Target, Type II toxin-antitoxin system HigB family toxin from Alphaproteobacteria, possibly one domain of it: MRVIARNVLLTYARVHAETAIPLERWYRLVRAANWTSMDDIRRAAPKSKVLNRDRIRFEVAGGDYRLIAAFDFRRQIAFVKFIGTHAEYDAIDALTVARF
Starting design, a nanobody (VHH) numbered, like the target, sequentially along its chain: QVQLQESGGGLVAAGGSLRLSCAASGNPSKIFETGWYRQAPGKERELVASIIADGTTNYADSVKGRFTISRDNAKNTVYLAMASLKPEDTAVYYCAAETAALAGRFITNERYYKYWGQGTQVTVSS

A model of the two together, with the target as the first chain:
């Protein structure tokens, strides 16, 4: 699947060096995938949590970090919406963060 | 914890210029995005400009071409250069910072900024 935007992942990893390898793994997992449902994502990332029809939260770097992505299965695109610590994630509305 | 301190506000004639500074301390290396907000009396706080850690900037339409946001990483300071000031730019200006990445668009909702300065008054006389 296409990942939009990769530069956010790279920039966050420069600021939070401990996320560099986990975010690269997440990126490569999604890039290699052809998921058609949330169930496909859940099988590949069992610690993920489906939030709604198009959003899913991932655990990154041993669960210290959270990533929210919105998925367009028809277009095969993953939109990165949020990257932050567990505590920062708890302080936001996961359903609406970075809504266009 | 991140602490923010604004400076550089004051009284200026219309058409004049000011430069605001936002000095970050505590743990400023973890800042992903810094924004300038302003609030005029009786109005809601509004985004003026923001800058993310890769240097990408965003501006409110009302200030485009007149205001410039920049960052000095060595000083942990973000600047707002304000030119061609108008009476409607009169407000308290606030610096805000966030350590999380909110991808897609710049943070426009102030509730997503965790860290805030105390504000600095800018007054533009006609």
């Amino acid at each position: 699947m296409r990942v939009i935007a990769r530069n956010v992942l790279l920039t966050y990893a420069r600021v939070h060096a401990e996320t560099a390898i986990p975010l690269e793994r997440w990126y490569r997992l999604v890039r290699a995938a052809n998921w058609t449902s949330m169930d496909d994502i859940r099988r590949a990332a069992p610690k993920s949590k489906v939030l709604n029809r198009d959003r899913i939260r991932f655990e990154v770097a041993g669960g210290d970090y959270r990533l929210i992505a919105a998925f367009d299965f028809r277009r095969q695109i993953a939109f990165v919406k949020f990257i932050g610590t567990h505590a920062e994630y708890d302080a936001i509305d996961a359903l609406t963060v970075a809504r266009f | 914890q991140v602490q923010l301190q604004e400076s550089g506000g004051g009284l200026v004639a219309a058409g004049g210029s000011l430069r605001l500074s936002c000095a970050a301390s505590g743990n400023p290396s973890k800042i992903f995005e810094t924004g300038w907000y302003r609030q005029a009396p009786g109005k809601e706080r509004e985004l003026v400009a923001s800058i993310i850690a890769d240097g990408t900037t965003n501006y409110a339409d009302s200030v485009k071409g007149r205001f410039t946001i920049s960052r000095d990483n060595a000083k942990n300071t973000v600047y707002l250069a304000m030119a061609s000031l108008k009476p409607e730019d009169t407000a308290v200006y606030y610096c805000a910072a966030e350590t999380a990445a909110l991808a897609g668009r710049f943070i426009t909702n102030e509730r997503y900024y965790k860290y805030w300065g105390q504000g600095t008054q800018v007054t533009v006389s006609s």

The structures and binding calls in this note all come from structure prediction; none of them was measured.

## Design 1: A100G

The first edit replaced A100, in the binder's CDR3, with glycine. Set against the starting design, which was the current lead, the A100G variant was predicted to come out behind in affinity. A100 had placed its small methyl group against F82, on a strand of the target. Glycine has no side chain to fill that place, and the variant's own contacts could not be modelled with confidence. The loss of this small apolar contact is a likely reason for the result. The starting design remained the current lead.

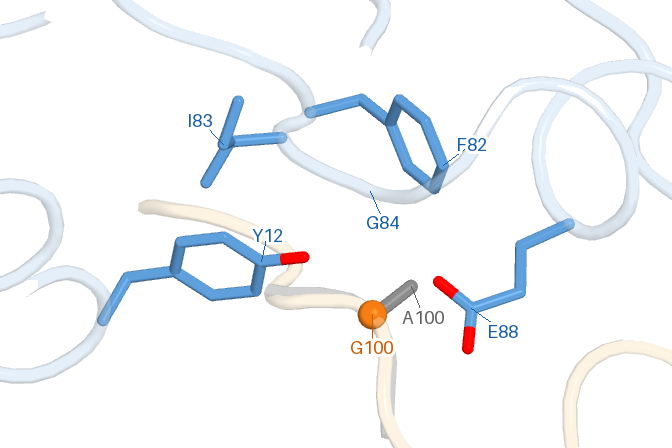
Close-up of A100G, with the old side chain in gray, the new one in orange and target residues, including F82, I83 and E88, in blue. Each close-up shows one of several predicted models, with close polar atoms joined by dashes; the text follows the consensus of the predictions, so the two can differ.

## Design 2: F32I + Y112D

Two edits were made together: F32I in CDR1 and Y112D in CDR3. As a result of the pair, predicted affinity decreased. In the lead, F32 lay against T11 and Y12 on a target helix, while Y112 hydrogen-bonded to T96 and rested on V97 in a target loop. The double edit removed both aromatic rings and put a negative charge at 112. Losing aromatic surface may have contributed, but the placement of the new side chains was uncertain and the pair does not show which edit mattered more. The lead was unchanged.

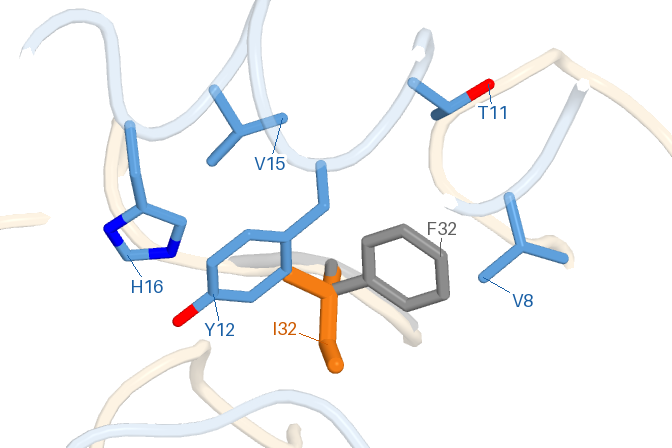
Close-up of F32I, with the variant laid onto the earlier design's pose and target residues T11, Y12 and V15 among those drawn.

## Design 3: A53D

A53, in CDR2, became aspartate. Judged against the current lead, the variant's predicted hold on the target was looser. A53 had made only slight contact with T11 and V15, on one of the target's helices. Aspartate is larger and charged, and a charge beside the apolar V15 is a plausible cause of the loss. No reliable set of new contacts was available to test that reading. The starting design was kept.

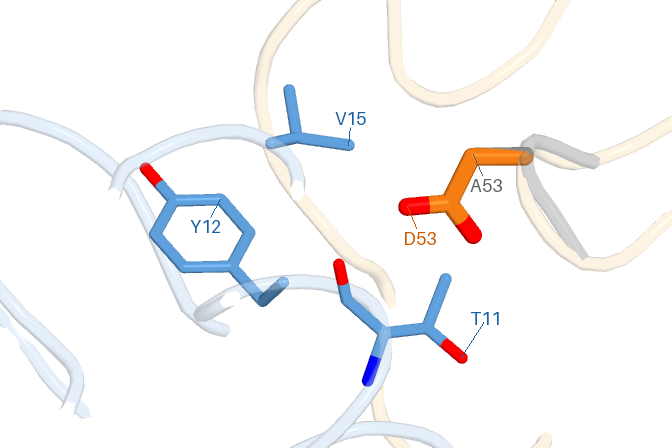
Close-up of A53D, with the variant laid onto the earlier design's pose beside target residues T11, Y12 and V15.

## Design 4: K30L

K30, in CDR1, was changed to leucine. For the binder in complex with the target, K30L was predicted to be an affinity-reducing change. K30 had packed against H16, in a target loop, with the acidic E18 nearby. Leucine keeps some bulk but has neither charge nor hydrogen-bonding ability, so the loss of a positive charge in this region probably counted against it. The variant's contacts were not resolved with confidence, and the lead stayed as it was.

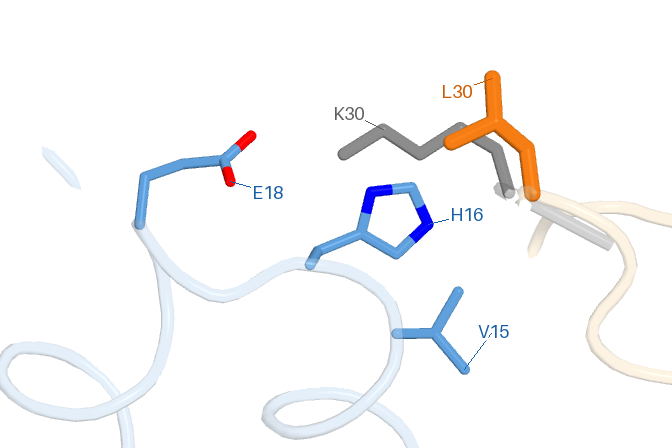
Close-up of K30L, with target residues V15, H16 and E18.

## Design 5: A101V

A101, in CDR3, was changed to valine. The modelling suggested that A101V, versus the current lead, loosened binding to the target. A101 had sat against Y12 and I83 while its backbone hydrogen-bonded to the backbone of I83. Valine is also apolar, so a change in polarity cannot account for the outcome; its greater size is the more likely problem at a closely packed position. The model gave no dependable view of the valine's contacts. The edit was not carried forward.

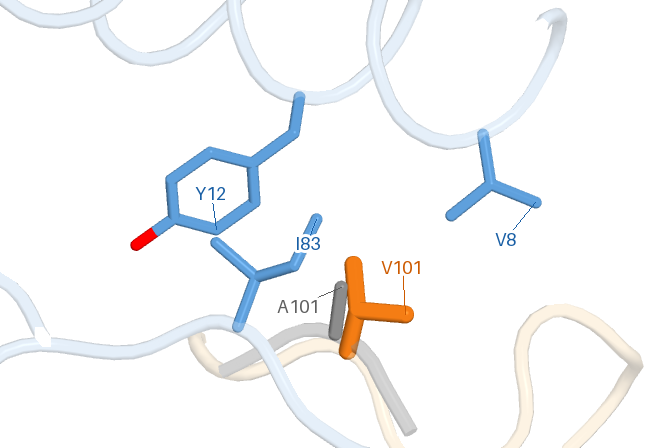
Close-up of A101V, with target residues V8, Y12 and I83.

## Design 6: A103P

A103, also in CDR3, became proline. Relative to the current lead, A103P probably bound worse, according to the prediction. A103 had packed on V8, V80 and K81 and paired with K81 through a backbone-backbone hydrogen bond. Proline is bulkier and more rigid than alanine and lacks a backbone N–H, which probably makes it a poor fit where the binder's backbone takes part in the contact. How the variant would sit remained unclear. The starting design was still the lead.

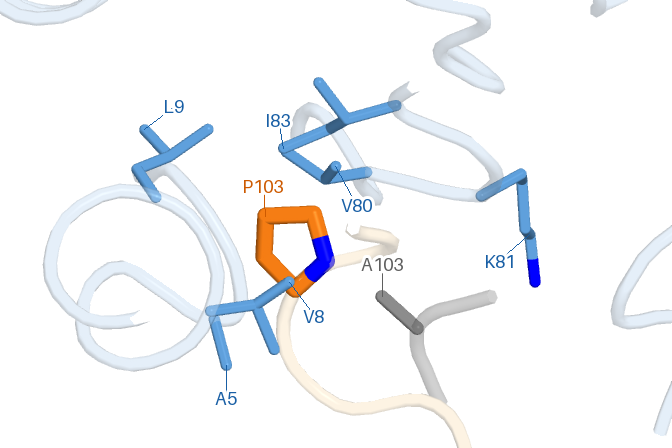
Close-up of A103P, with the variant laid onto the earlier design's pose and target residues V8, V80 and K81 among those drawn.

## Design 7: A53S

This edit returned to CDR2, changing A53 to serine. The affinity of the A53S variant, set against the current lead, was predicted to come out behind. The original alanine touched T11 and V15 only lightly. Serine is just a little larger but brings a polar hydroxyl. Since the charged A53D had also been predicted to lose, added polarity is a reasonable shared explanation, although the serine's own contacts were not modelled reliably. A53 was retained.

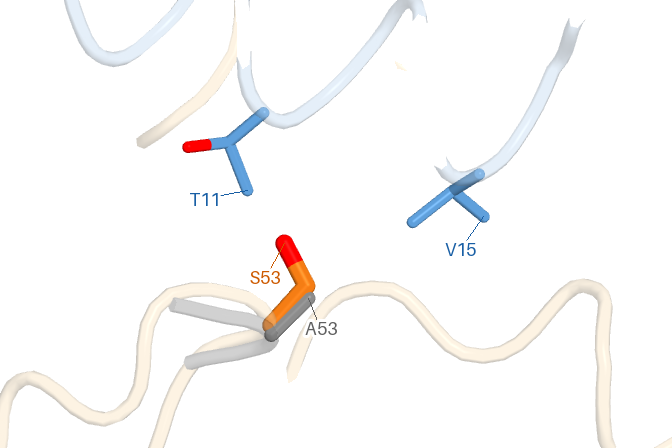
Close-up of A53S, with the variant laid onto the earlier design's pose beside target residues T11 and V15.

## Design 8: D54E

D54, the next residue in CDR2, was changed to glutamate. As a result of D54E, predicted affinity decreased. D54 had packed on T11 of the target. Glutamate carries the same negative charge on a longer side chain, so charge alone does not explain the loss; the extra length may have suited this spot less well. With no trustworthy placement for the glutamate, that remains an inference. The lead did not change.

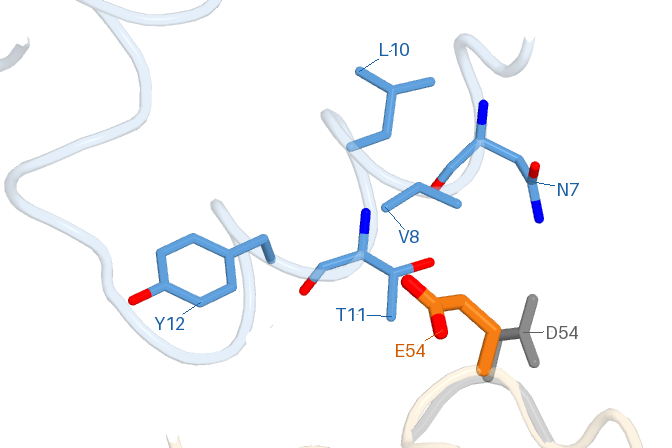
Close-up of D54E, with the variant laid onto the earlier design's pose and target residues N7, T11 and Y12 among those drawn.

## Design 9: A101Q

At A101 in CDR3, alanine was replaced by glutamine. Judged against the current lead, the variant's hold on the target was predicted to be looser. The alanine's contacts were those described for A101V: packing on Y12 and I83, and a backbone pairing with I83. Glutamine is polar and valine is not, yet both were predicted to lose. What they share is greater size than alanine, which points to limited room here. The new contacts were again uncertain, and A101 was kept.

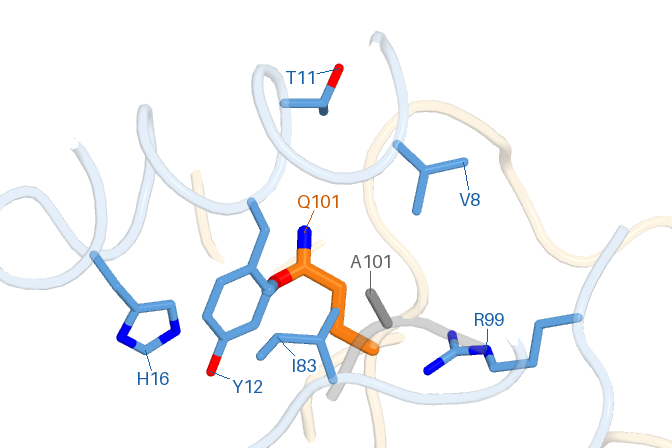
Close-up of A101Q, with target residues Y12, H16 and I83 among those drawn.

## Design 10: E98N

E98, in CDR3, was changed to asparagine. For the binder in complex with the target, E98N was predicted to be an affinity-enhancing change. E98 had stood close to E88, a target helix residue of the same negative charge. Asparagine is neutral and formed no steady contact of its own, so the likely benefit was relief of repulsion rather than a new interaction. The edit was carried forward, and the design containing N98 became the current lead.

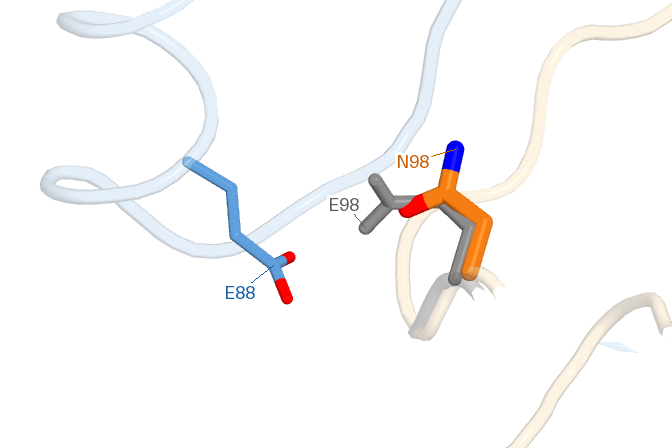
Close-up of E98N, with target residue E88.

## Design 11: K30R

K30, in CDR1, was changed to arginine. The modeled complex suggested that K30R, versus the current lead, tightened binding to the target. K30 had only packed on H16. R30 kept that packing, added hydrogen bonds to H16 from both its side chain and its backbone, and formed a salt bridge with E18. The added charge pairing and hydrogen bonding probably account for the gain. K30R joined E98N in the new lead.

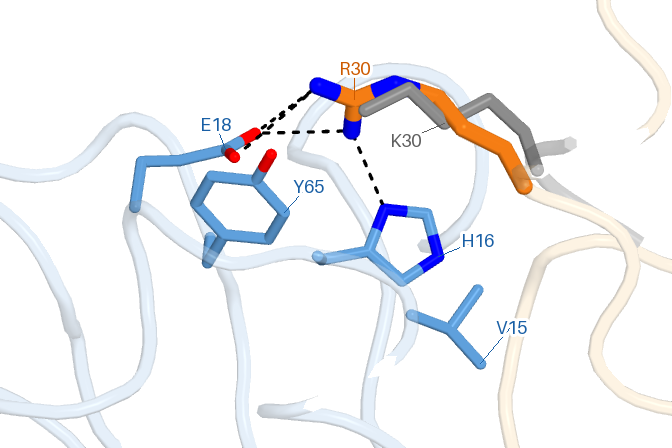
Close-up of K30R, with target residues V15, H16, E18 and Y65.

## Design 12: P28A

P28, near the start of CDR1, was changed to alanine. Relative to the current lead, P28A probably bound better, according to the prediction. Neither the proline nor the alanine made a steady contact with the target, so the contacts do not explain the improvement. An indirect effect on the loop is possible, but nothing in the model establishes one. P28A was carried forward into the lead.

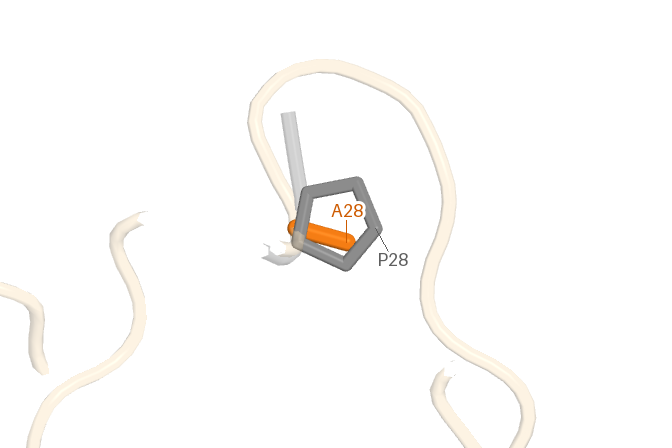
Close-up of P28A, where no target residue is close enough to be drawn.

## Design 13: N98A + L102I

Two CDR3 edits were combined: N98A and L102I. The affinity of the variant carrying both, set against the current lead, was predicted to come out ahead. Position 98 made no steady target contact before or after. At 102, leucine had packed on V97, whereas isoleucine packed on both V97 and A98 in the same target loop. This extra apolar contact may have helped, but the edits were not separated, so neither can be given the credit. Both entered the new lead.

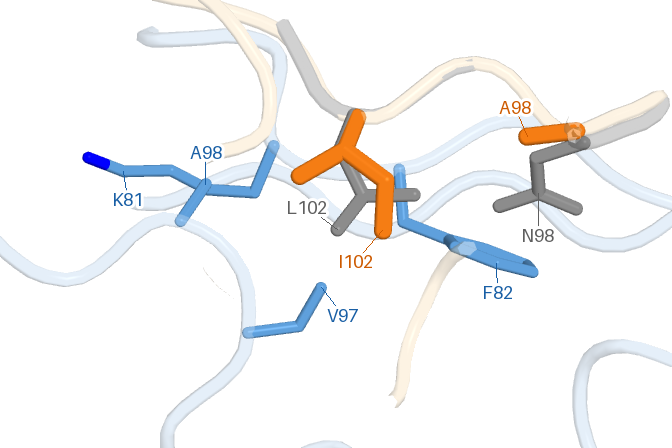
Close-up of N98A + L102I, with target residues K81, F82, V97 and A98.

## Design 14: I31Y

I31, in CDR1, became tyrosine. As a result of I31Y, predicted affinity decreased by a large margin. Both the isoleucine and the tyrosine made only marginal contact with V15, so the listed contacts do not account for so large a drop. Tyrosine is bigger and more polar, but whether either property caused the loss cannot be told from this model. I31 stayed in the lead.

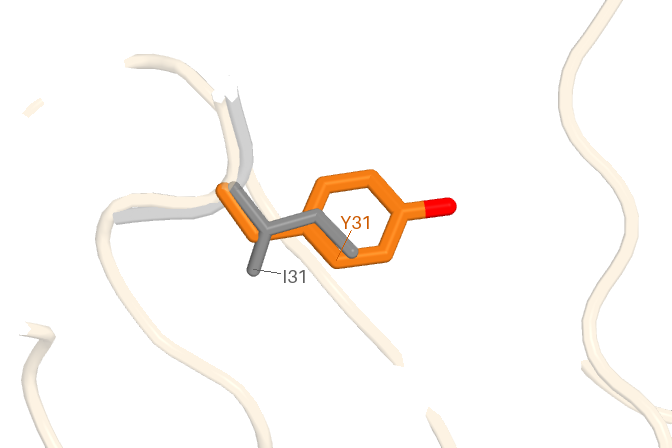
Close-up of I31Y, where no target residue is close enough to be drawn.

## Design 15: Y112K

Y112, in CDR3, was changed to lysine. Judged against the current lead, the variant's predicted hold on the target was far looser. In the lead, Y112 packed on I92 and V97. K112 made no steady contact, the binder's modelled pose shifted, and A103 lost its packing on K81. Replacing an aromatic ring with a flexible, charged chain beside apolar residues is a likely cause. The lead kept its tyrosine.

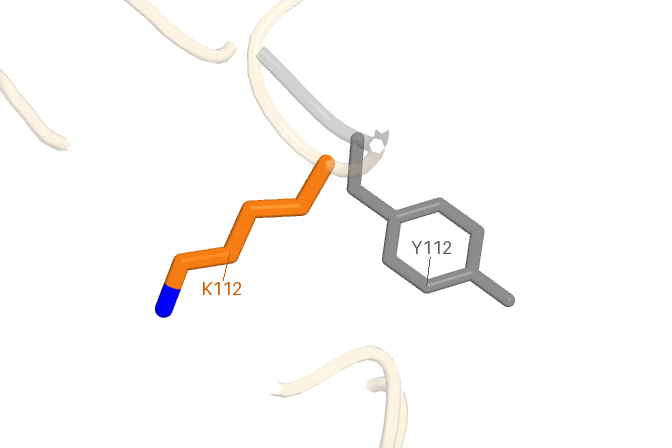
Close-up of Y112K, with the old binder laid onto the new pose and no target residue close enough to be drawn.

## Design 16: R30S + F32W

Two CDR1 edits were made together: R30S and F32W. For the binder in complex with the target, the combination was predicted to be a strongly affinity-reducing change. R30 had bonded to H16 and Y65 and formed a salt bridge with E18; S30 only grazed V15 and H16. W32 kept the packing on T11 and Y12 and added V8. Elsewhere, T99 lost its backbone hydrogen bond to H16. The missing charge and polar contacts at 30 offer a plausible explanation, but the pair leaves the effect of F32W unresolved. Neither edit was kept.

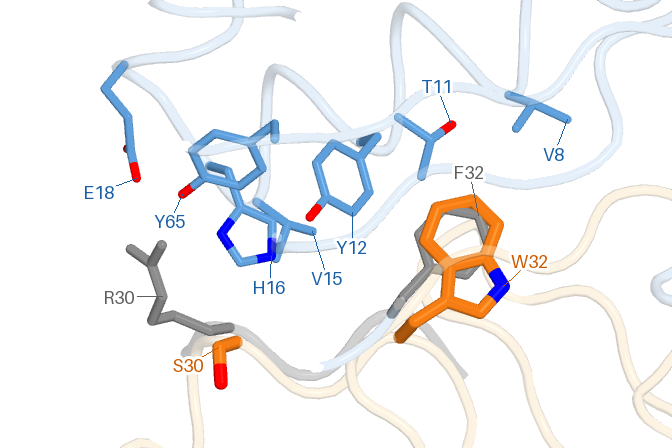
Close-up of R30S + F32W, with target residues T11, Y12, H16, E18 and Y65 among those drawn.

## Design 17: G104S

G104, in CDR3, was changed to serine. The modeled complex suggested that G104S, versus the current lead, left binding to the target about the same. G104 had lightly touched F100, while S104 packed on A98. One small contact was exchanged for another, which may be why little changed. The lead was left as it stood, with G104.

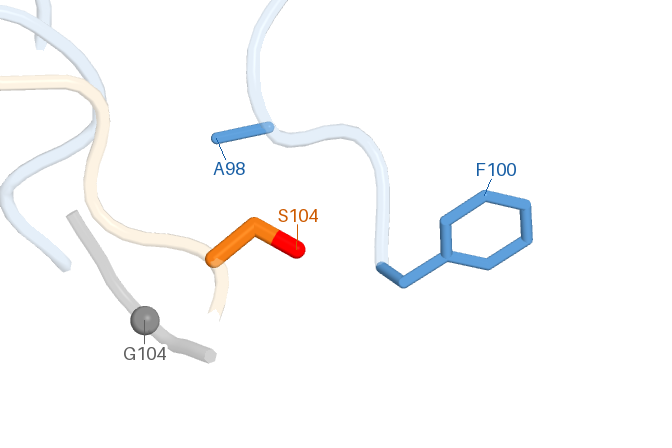
Close-up of G104S, with target residues A98 and F100.

## Design 18: F32H

F32, in CDR1, was changed to histidine. Relative to the current lead, F32H probably bound worse, according to the prediction. Histidine still packed on T11 and Y12, so the loss did not come from abandoning those residues. Its ring is smaller and more polar than phenylalanine's, which probably made the same contacts less favorable. F32 was retained.

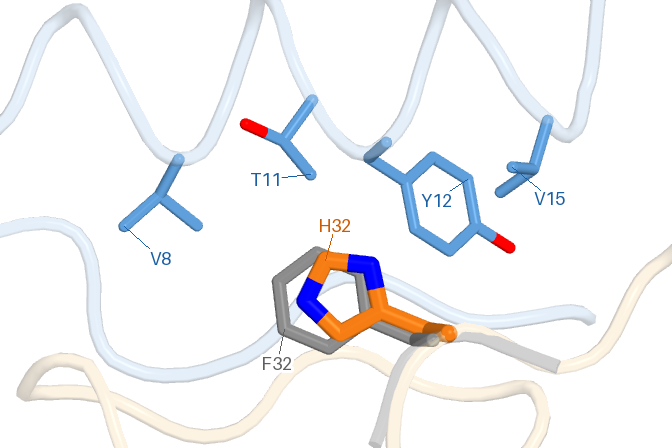
Close-up of F32H, with target residues V8, T11, Y12 and V15.

## Overall best design

The overall best was the lead established by N98A + L102I. It differs from the starting design by P28A, K30R, E98A and L102I, and was predicted to bind far better, with a confidently modelled interface.

Final design: QVQLQESGGGLVAAGGSLRLSCAASGNASRIFETGWYRQAPGKERELVASIIADGTTNYADSVKGRFTISRDNAKNTVYLAMASLKPEDTAVYYCAAATAAIAGRFITNERYYKYWGQGTQVTVSS

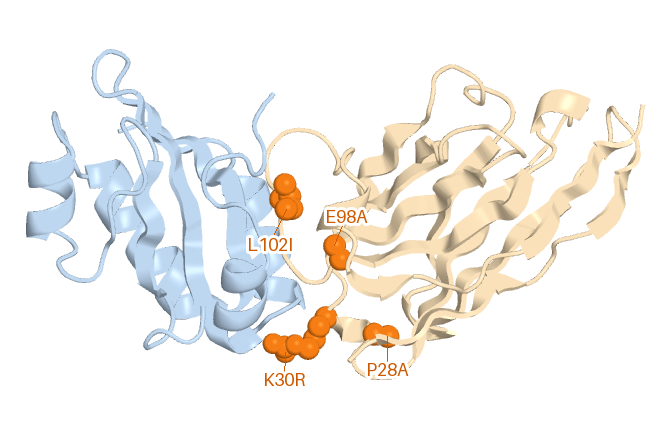
The whole final complex, with the target in pale blue, the binder in pale orange and the side chains that differ from the start as orange spheres.

## What this target wants from a binder

The predictions favor arginine at binder position 30, where it can reach H16 and Y65 and pair with the acidic E18. Leucine lost there, and serine lost in combination with F32W. At 32, they favor phenylalanine against T11 and Y12: histidine lost on its own, while isoleucine and tryptophan were tested only alongside other edits. Tyrosine at 112 suits the apolar patch of I92 and V97. Lysine was strongly disfavored there, and aspartate lost as part of a pair.

In CDR3, small residues at 100, 101 and 103 fit along the F82, I83 and K81 strand. Position 100 favored alanine over glycine, 101 favored alanine over larger side chains, and 103 favored alanine over proline. An apolar residue at 102 suits V97 and A98, though the advantage of isoleucine over leucine was not isolated. Position 98 is best kept free of negative charge near E88; whether alanine improves on asparagine there is likewise unresolved.

In CDR2, the predictions favor alanine at 53 over polar replacements, and aspartate at 54 over the longer glutamate. Position 104 tolerated serine. The benefit of P28A and the heavy cost of I31Y remain unexplained by contacts, a reminder that residues at the edge of an interface, or outside it, can still matter to the prediction.